A surface that mixes charged side chains, exposed backbone and small nonpolar patches poses a chemical problem: a binder must cover the nonpolar parts while replacing the hydrogen bonds that the polar groups would otherwise make with water. The site considered here, on an MBL fold metallo-hydrolase, is such a surface, and the binder is a nanobody. All structures are computed rather than measured, and each effect on binding is a judgement drawn from the modelled interface.

Target sequence: MTITFLGTGTSQGVPVIACDCAVCHSQDPKDQRLRTSILISTNEQNIVIDTGPDFRQQMLRENVQRLDAVVFTHEHKDHVAGMDDIRAFNFKQKEDMNVFATDRVQEAIKREFPYIFSENKYPGVPLVRLNTISNQPFDINGIEFTPIDVMHYKMPVYGFRIKDFSYITDCNYIPPKEKDKIRGTKVLVIDALRKEKHISHFNLEEAIALIKEMEVEQAYLIHISHLFGKYADEMPKLPDGIELAYDGLKLTI

Starting nanobody: QVQLVETGGGLVQPGGSLRLSCTASGFTFSFSGINWVRQAPGKGLEWLSSIRGSGMFTLYADSVKGRFTISRDNAKNTLYLQMNSLQPDDTAVYFCAKAEPGEPPTVIAYWGQGTQVTVSS

A model of the two together, with the target as the first chain:
Amino acid sequence: MTITFLGTGTSQGVPVIACDCAVCHSQDPKDQRLRTSILISTNEQNIVIDTGPDFRQQMLRENVQRLDAVVFTHEHKDHVAGMDDIRAFNFKQKEDMNVFATDRVQEAIKREFPYIFSENKYPGVPLVRLNTISNQPFDINGIEFTPIDVMHYKMPVYGFRIKDFSYITDCNYIPPKEKDKIRGTKVLVIDALRKEKHISHFNLEEAIALIKEMEVEQAYLIHISHLFGKYADEMPKLPDGIELAYDGLKLTI
Amino acid sequence: QVQLVETGGGLVQPGGSLRLSCTASGFTFSFSGINWVRQAPGKGLEWLSSIRGSGMFTLYADSVKGRFTISRDNAKNTLYLQMNSLQPDDTAVYFCAKAEPGEPPTVIAYWGQGTQVTVSS
Repeated sequence: MTITFLGTGTSQGVPVIACDCAVCHSQDPKDQRLRTSILISTNEQNIVIDTGPDFRQQMLRENVQRLDAVVFTHEHKDHVAGMDDIRAFNFKQKEDMNVFATDRVQEAIKREFPYIFSENKYPGVPLVRLNTISNQPFDINGIEFTPIDVMHYKMPVYGFRIKDFSYITDCNYIPPKEKDKIRGTKVLVIDALRKEKHISHFNLEEAIALIKEMEVEQAYLIHISHLFGKYADEMPKLPDGIELAYDGLKLTI
Repeated sequence: QVQLVETGGGLVQPGGSLRLSCTASGFTFSFSGINWVRQAPGKGLEWLSSIRGSGMFTLYADSVKGRFTISRDNAKNTLYLQMNSLQPDDTAVYFCAKAEPGEPPTVIAYWGQGTQVTVSS
């Protein structure tokens, strides 16, 4: 199973538009962060978690030739706004795109992309097959996803466990019962927005504490803001076994 | 028990090259950052280089930048130091070393026995 980090940045990305800070003017490619998303490649299948505003650019950068499913964590714009570009795969693959989302996320998608779900569809619109998920394991073509029900301030969102890999973004609180789904994971991806506390995201200290509590030996920090610092400056400071992710990073699990 | 065993030291002429190896056991090598450190005769310890568990991030001391290359083979639990353009003042005992779990990889707690490198005509 290969995990590709399609984007590792906040809702604003890095660099932030019109920002003059040292991080946003960095020449290090690892300080250029598209909106958070991952590609899972296993069993000759490609599955994307979240189609943010950079989805087209991310598919082109990674030269993705087929897409088998899309899974949504939640309905914020930085996670759904690029969904229209799945049409390229409709044309190439000559089939509907399987989208996996909660009822709440499906309603938000219908509001944002009403033309996709109209009774009188215009030719060439994206073709989507909605698959409703809940807080129960579900299967995508022989690949089991276990939802991890977490909080983004007052909003419930999903992380996902796939075998020995756990992916959680846009999170500031994990209920104790949901933490049991993380235990024994080989690799954990968790959000760490910045060093200072935030109402809806883990900060660095909170993310490190969770990684230690779960006894995870290998973790990657995602959803990084320009307030976190430069990749080259921050990596030496991180505890052993905790890495700062970057766009284009690939893991073999 | 954490074990780090250095090999590949020896006598080399100035301008020569040498490749050191460090074989690791007693911990999950692929998750652990490892360092090279040396001690020249009559001098203190000098940190040379660090590599994180994935191999995706490396650091070098200014004294060896451009001449030394750190690498790792996680399938063989082995760390390497390729040393080029060796000078007489590179003569030292070379150690591989790692941090305690939960510390930055450069905060060293575990050491190998060392391997002697001598650069002399």

Residues are numbered sequentially along each chain, without an antibody numbering scheme. Each step makes substitutions in the parent sequence, the best nanobody so far, and is compared with it.

## Step 1: S54F

S54F enlarges a CDR2 serine that only grazes target Y220 and E243. According to the prediction, the variant binds about as well as the parent sequence, which is retained. The phenyl ring rests against target Q218, but this contact with a polar side chain apparently brings little net benefit.

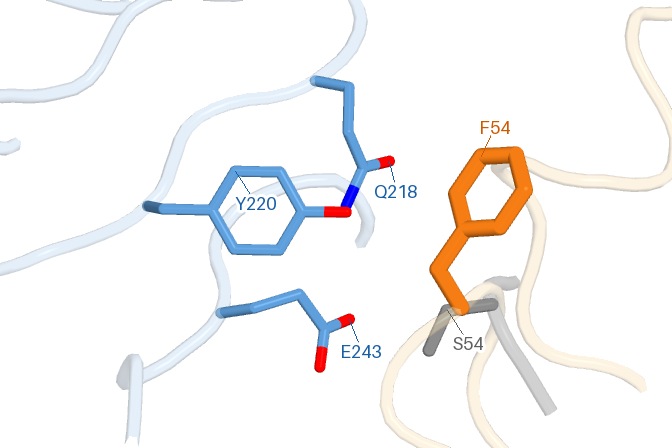
S54F, with the old side chain in gray, the new one in orange, and target Q218, Y220 and E243 in blue. In every panel, a dashed line is a polar contact in that particular model; the discussion ignores those that don't recur across predictions.

## Step 2: R52H and S54T

R52H replaces a CDR2 arginine that lies against target M235 and hydrogen-bonds to the backbone of M235, L238, P239 and I242, while S54T alters the peripheral serine. Benchmarked against the parent sequence, the variant ranks lower for predicted binding and is set aside. It has no reliable modelled placement. Histidine is probably too short to reach the same carbonyls, although the threonine may contribute.

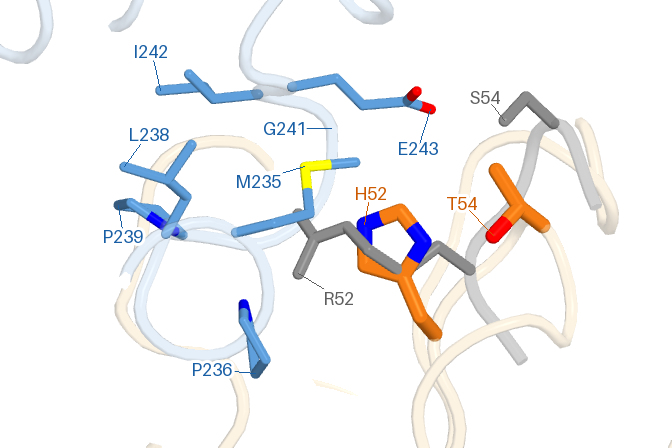
R52H and S54T near target M235, L238, P239, I242 and E243.

## Step 3: G33H and R52W

G33H adds a side chain where the CDR1 backbone hydrogen-bonds to target D240, and R52W replaces the backbone-binding arginine. Under these substitutions, predicted affinity goes down, and the parent sequence stands. The new contacts are uncertain. An indole cannot reproduce arginine's array of hydrogen-bond donors, and histidine may crowd target D240, so either could be responsible.

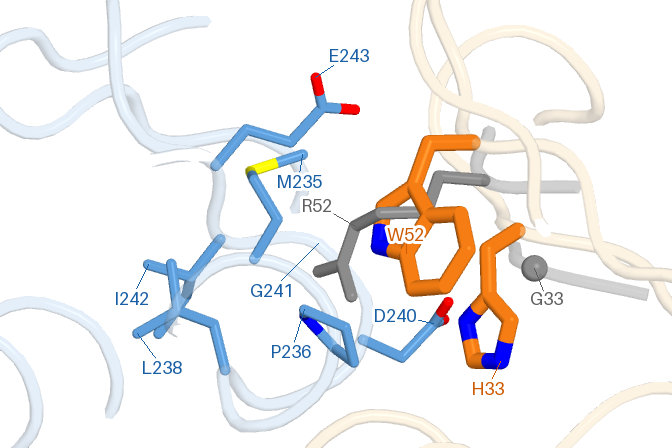
R52W and G33H near target M235, L238, D240 and I242.

## Step 4: T28K, F31N and R52D

R52D is combined with T28K and F31N in CDR1, where T28 hydrogen-bonds to target E217 and F31 covers target K186, E217 and Q218. All told, the variant is expected to bind more weakly and is not kept. No dependable complex emerges. Plausibly, aspartate cannot donate hydrogen bonds to carbonyls and asparagine gives up aromatic packing, but the three effects cannot be separated.

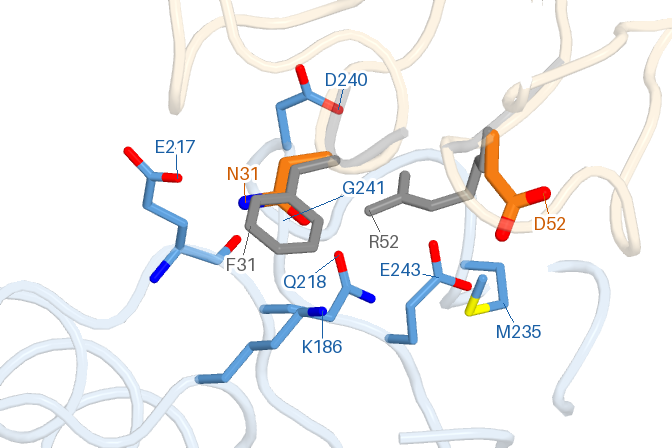
R52D and F31N, superposed on the parent's pose, near target K186, E217, Q218, M235 and E243.

## Step 5: R52G, F57L and P104T

R52G removes the arginine side chain, F57L replaces a CDR2 ring seated on target Y231, A232, M235 and P236, and P104T changes a CDR3 proline that brushes target P236, K237 and L238. The combination is computed to be affinity-reducing and is dropped. Its binding geometry is unresolved, though lost hydrogen bonds and poorer coverage of the target helix are reasonable explanations.

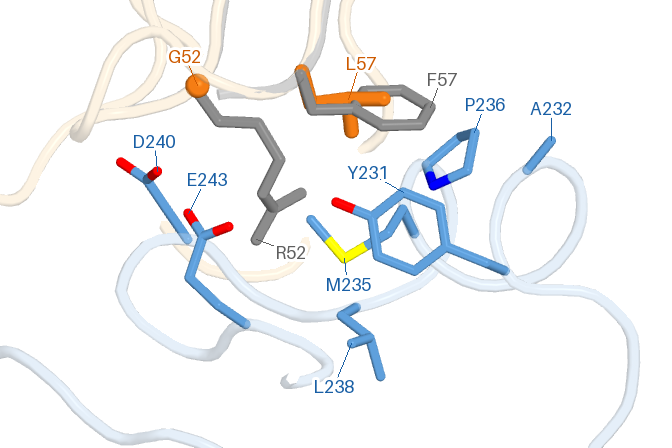
R52G and F57L, superposed on the parent's pose, near target Y231, A232, M235 and P236.

## Step 6: F31W

F31W enlarges the CDR1 ring that lies over target K186, E217 and Q218. The prediction has this variant binding better, and it becomes the parent sequence. W31 keeps target E217 and Q218 and exchanges K186 for the strand residue V187. The gain belongs to this one substitution, probably because the broader indole reaches nonpolar surface that phenylalanine misses.

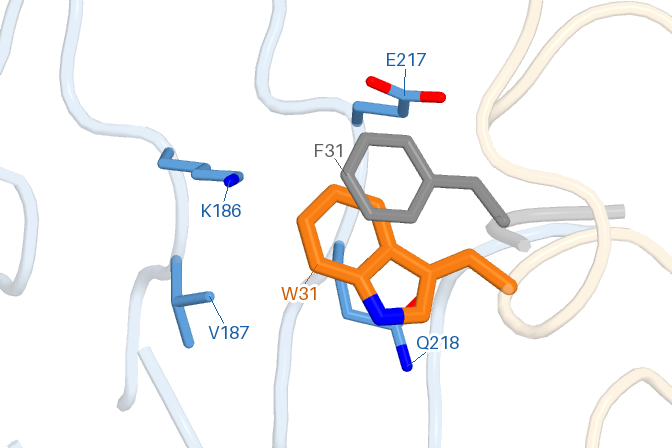
F31W near target K186, V187, E217 and Q218.

## Step 7: T28I and R52K

T28I removes a hydroxyl from a residue hydrogen-bonded to target E217. R52K replaces an arginine that now forms a salt bridge with target E243 besides its backbone bonds. Against the parent sequence, the variant ranks far lower for predicted binding and is discarded. It cannot be placed with confidence. Lysine preserves the charge, which suggests that the flat, multi-donor guanidinium group matters, although T28I may share the blame.

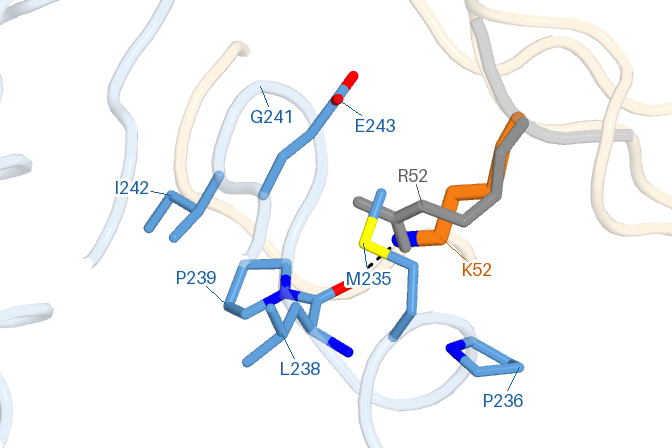
R52K near target M235, L238, P239, I242 and E243.

## Step 8: W31F, M56R and G102L

W31F shrinks the ring on target V187, E217 and Q218. M56R replaces a CDR2 methionine touching target K30, and G102L adds a side chain where the CDR3 backbone bonds to that of target D240. With these substitutions, modelled affinity goes up, and all three are carried forward.

F31 returns to target K186, while R56 meets target Y246 and L249 and hydrogen-bonds to the K250 backbone. L102 keeps the backbone bond and settles against target K212 and I242. Elsewhere, binder S54 gains a hydrogen bond to target E243, while binder T28 loses its bonds to E217 and R52 its bond to I242. The added contacts at positions 56 and 102 presumably outweigh the losses, but this step cannot apportion the credit.

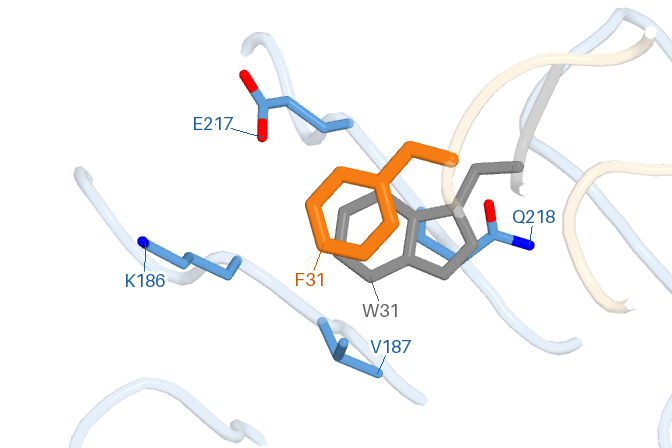
W31F near target K186, V187, E217 and Q218.

## Step 9: T28A and A99Y

T28A trims a residue now only skimming target E217, and A99Y enlarges a CDR3 alanine resting on target D240. Overall, the variant is predicted to bind more weakly, so neither is retained. Both positions keep their partners. Binder E103 gains a salt bridge to target K212 and binder P105 gains packing, while F31 loses target K186. These contacts do not clearly explain the decline.

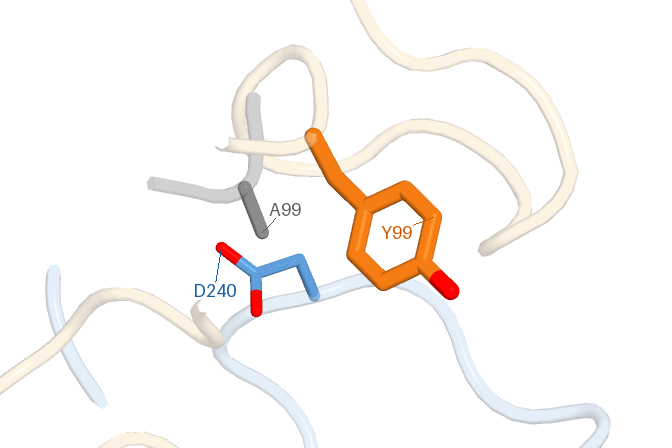
A99Y beside target D240.

## Step 10: R52E and E103G

R52E reverses the charge of the residue bonded to the backbone of target M235, L238 and P239. E103G alters a CDR3 residue whose backbone pairs with that of target D240. The prediction classes the pair as strongly affinity-reducing, leaving the parent sequence unchanged. There is no trustworthy structure, but a carboxylate would likely be repelled by the carbonyls and target E243, and glycine may loosen CDR3.

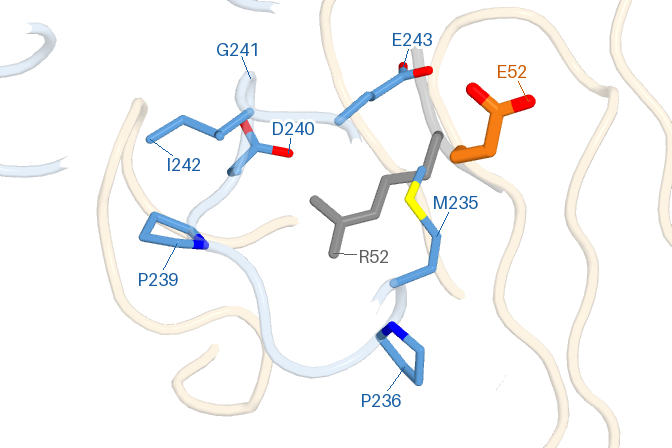
R52E near target M235, P239, D240 and E243.

## Step 11: L102G and P105L

L102G removes the side chain lying on target K212 and I242, and P105L replaces a CDR3 proline in marginal contact with target P236 and L238. According to the prediction, the variant binds worse than the parent sequence, which stays. G102 retains the bond to target D240 and adds one to K212 through its backbone, while L105 merely grazes D240. The lost nonpolar packing at position 102 is the likelier cause.

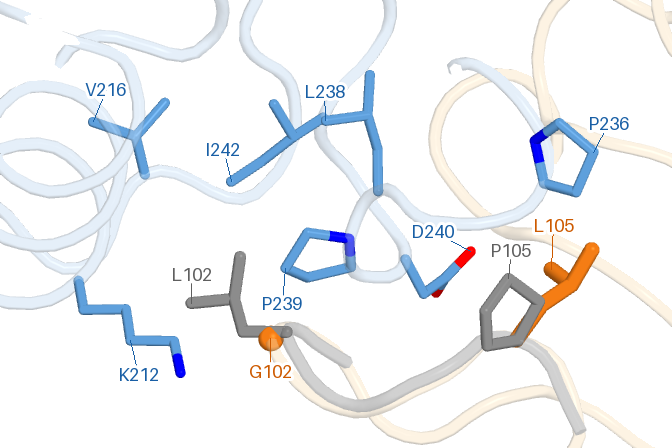
L102G and P105L near target K212, P236, L238, D240 and I242.

## Step 12: F31W and R56M

F31W changes the ring on target K186, E217 and Q218, and R56M replaces the arginine engaging target Y246, L249 and K250. Compared with the parent sequence, the variant ranks higher for predicted binding and succeeds it. W31 contacts target V187 and Q218, and M56 returns to target K30. Binder R52 regains the I242 backbone bond and E243 salt bridge but loses its hydrogen bond to M235.

Step 6 suggests that tryptophan drives the gain. This sequence also differs from the step 6 variant only by G102L, so its higher standing supports a contribution from the leucine.

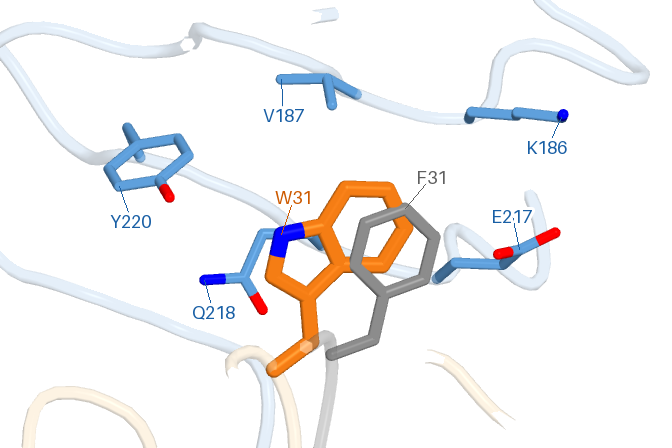
F31W near target K186, V187, E217, Q218 and Y220.

## Step 13: P105L

P105L alone replaces the proline, which now lightly touches target L238 and D240. Under this substitution, computed affinity holds roughly steady, and the proline is kept. L105 leans on target D240, a charged partner that probably offers leucine little. This tolerance further implicates L102G in step 11.

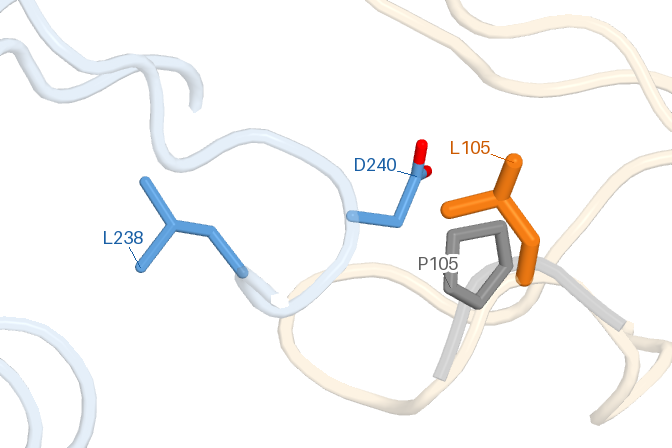
P105L near target L238 and D240.

## Step 14: S32T, F57L and E100D

S32T in CDR1 and E100D in CDR3 alter residues at the fringe of target D240, while F57L replaces the ring on target Y231, A232, M235 and P236. Taken together, the substitutions are predicted to weaken binding greatly, and none is kept. The variant's placement is uncertain. Leucine may cover the helix less well than phenylalanine, but F57L is never tested alone, and the other changes could disturb the loops around target D240.

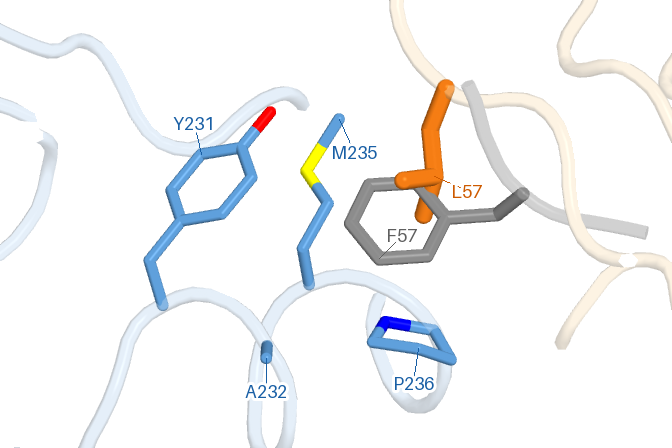
F57L near target Y231, A232, M235 and P236.

## The resulting interface

The best design is that of step 12, which differs from the start by F31W and G102L and is predicted to bind far better, with a confidently modelled interface.

Final nanobody: QVQLVETGGGLVQPGGSLRLSCTASGFTFSWSGINWVRQAPGKGLEWLSSIRGSGMFTLYADSVKGRFTISRDNAKNTLYLQMNSLQPDDTAVYFCAKAEPLEPPTVIAYWGQGTQVTVSS

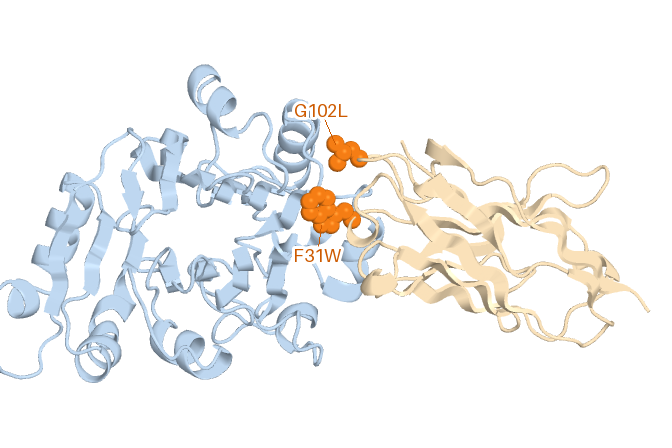
The final complex, with the target in pale blue, the binder in pale orange and the side chains that differ from the start as orange spheres.

The predictions favor a binder that satisfies the target's exposed backbone and packs on the nonpolar patches around it. Arginine at binder position 52 bonds to the backbone of target L238, P239 and I242 and pairs with E243. Every variant lacking it ranks lower, although each also carries other substitutions. The backbones of binder G33, L102 and E103 hold target D240, with the small A99 alongside.

Around this polar center, the predictions favor tryptophan at position 31 against target V187 and Q218, leucine at 102 against target I211, K212 and I242, and, less directly, phenylalanine at 57 on the helix bearing target M235. Methionine suffices at 56, and the larger nonpolar residues tried alone at 54 and 105 bring no predicted gain. The changes to avoid, judged largely from combined substitutions, are replacing R52 even with lysine, shrinking residue 57 or 102, and adding bulk at 33 or 99 beside target D240.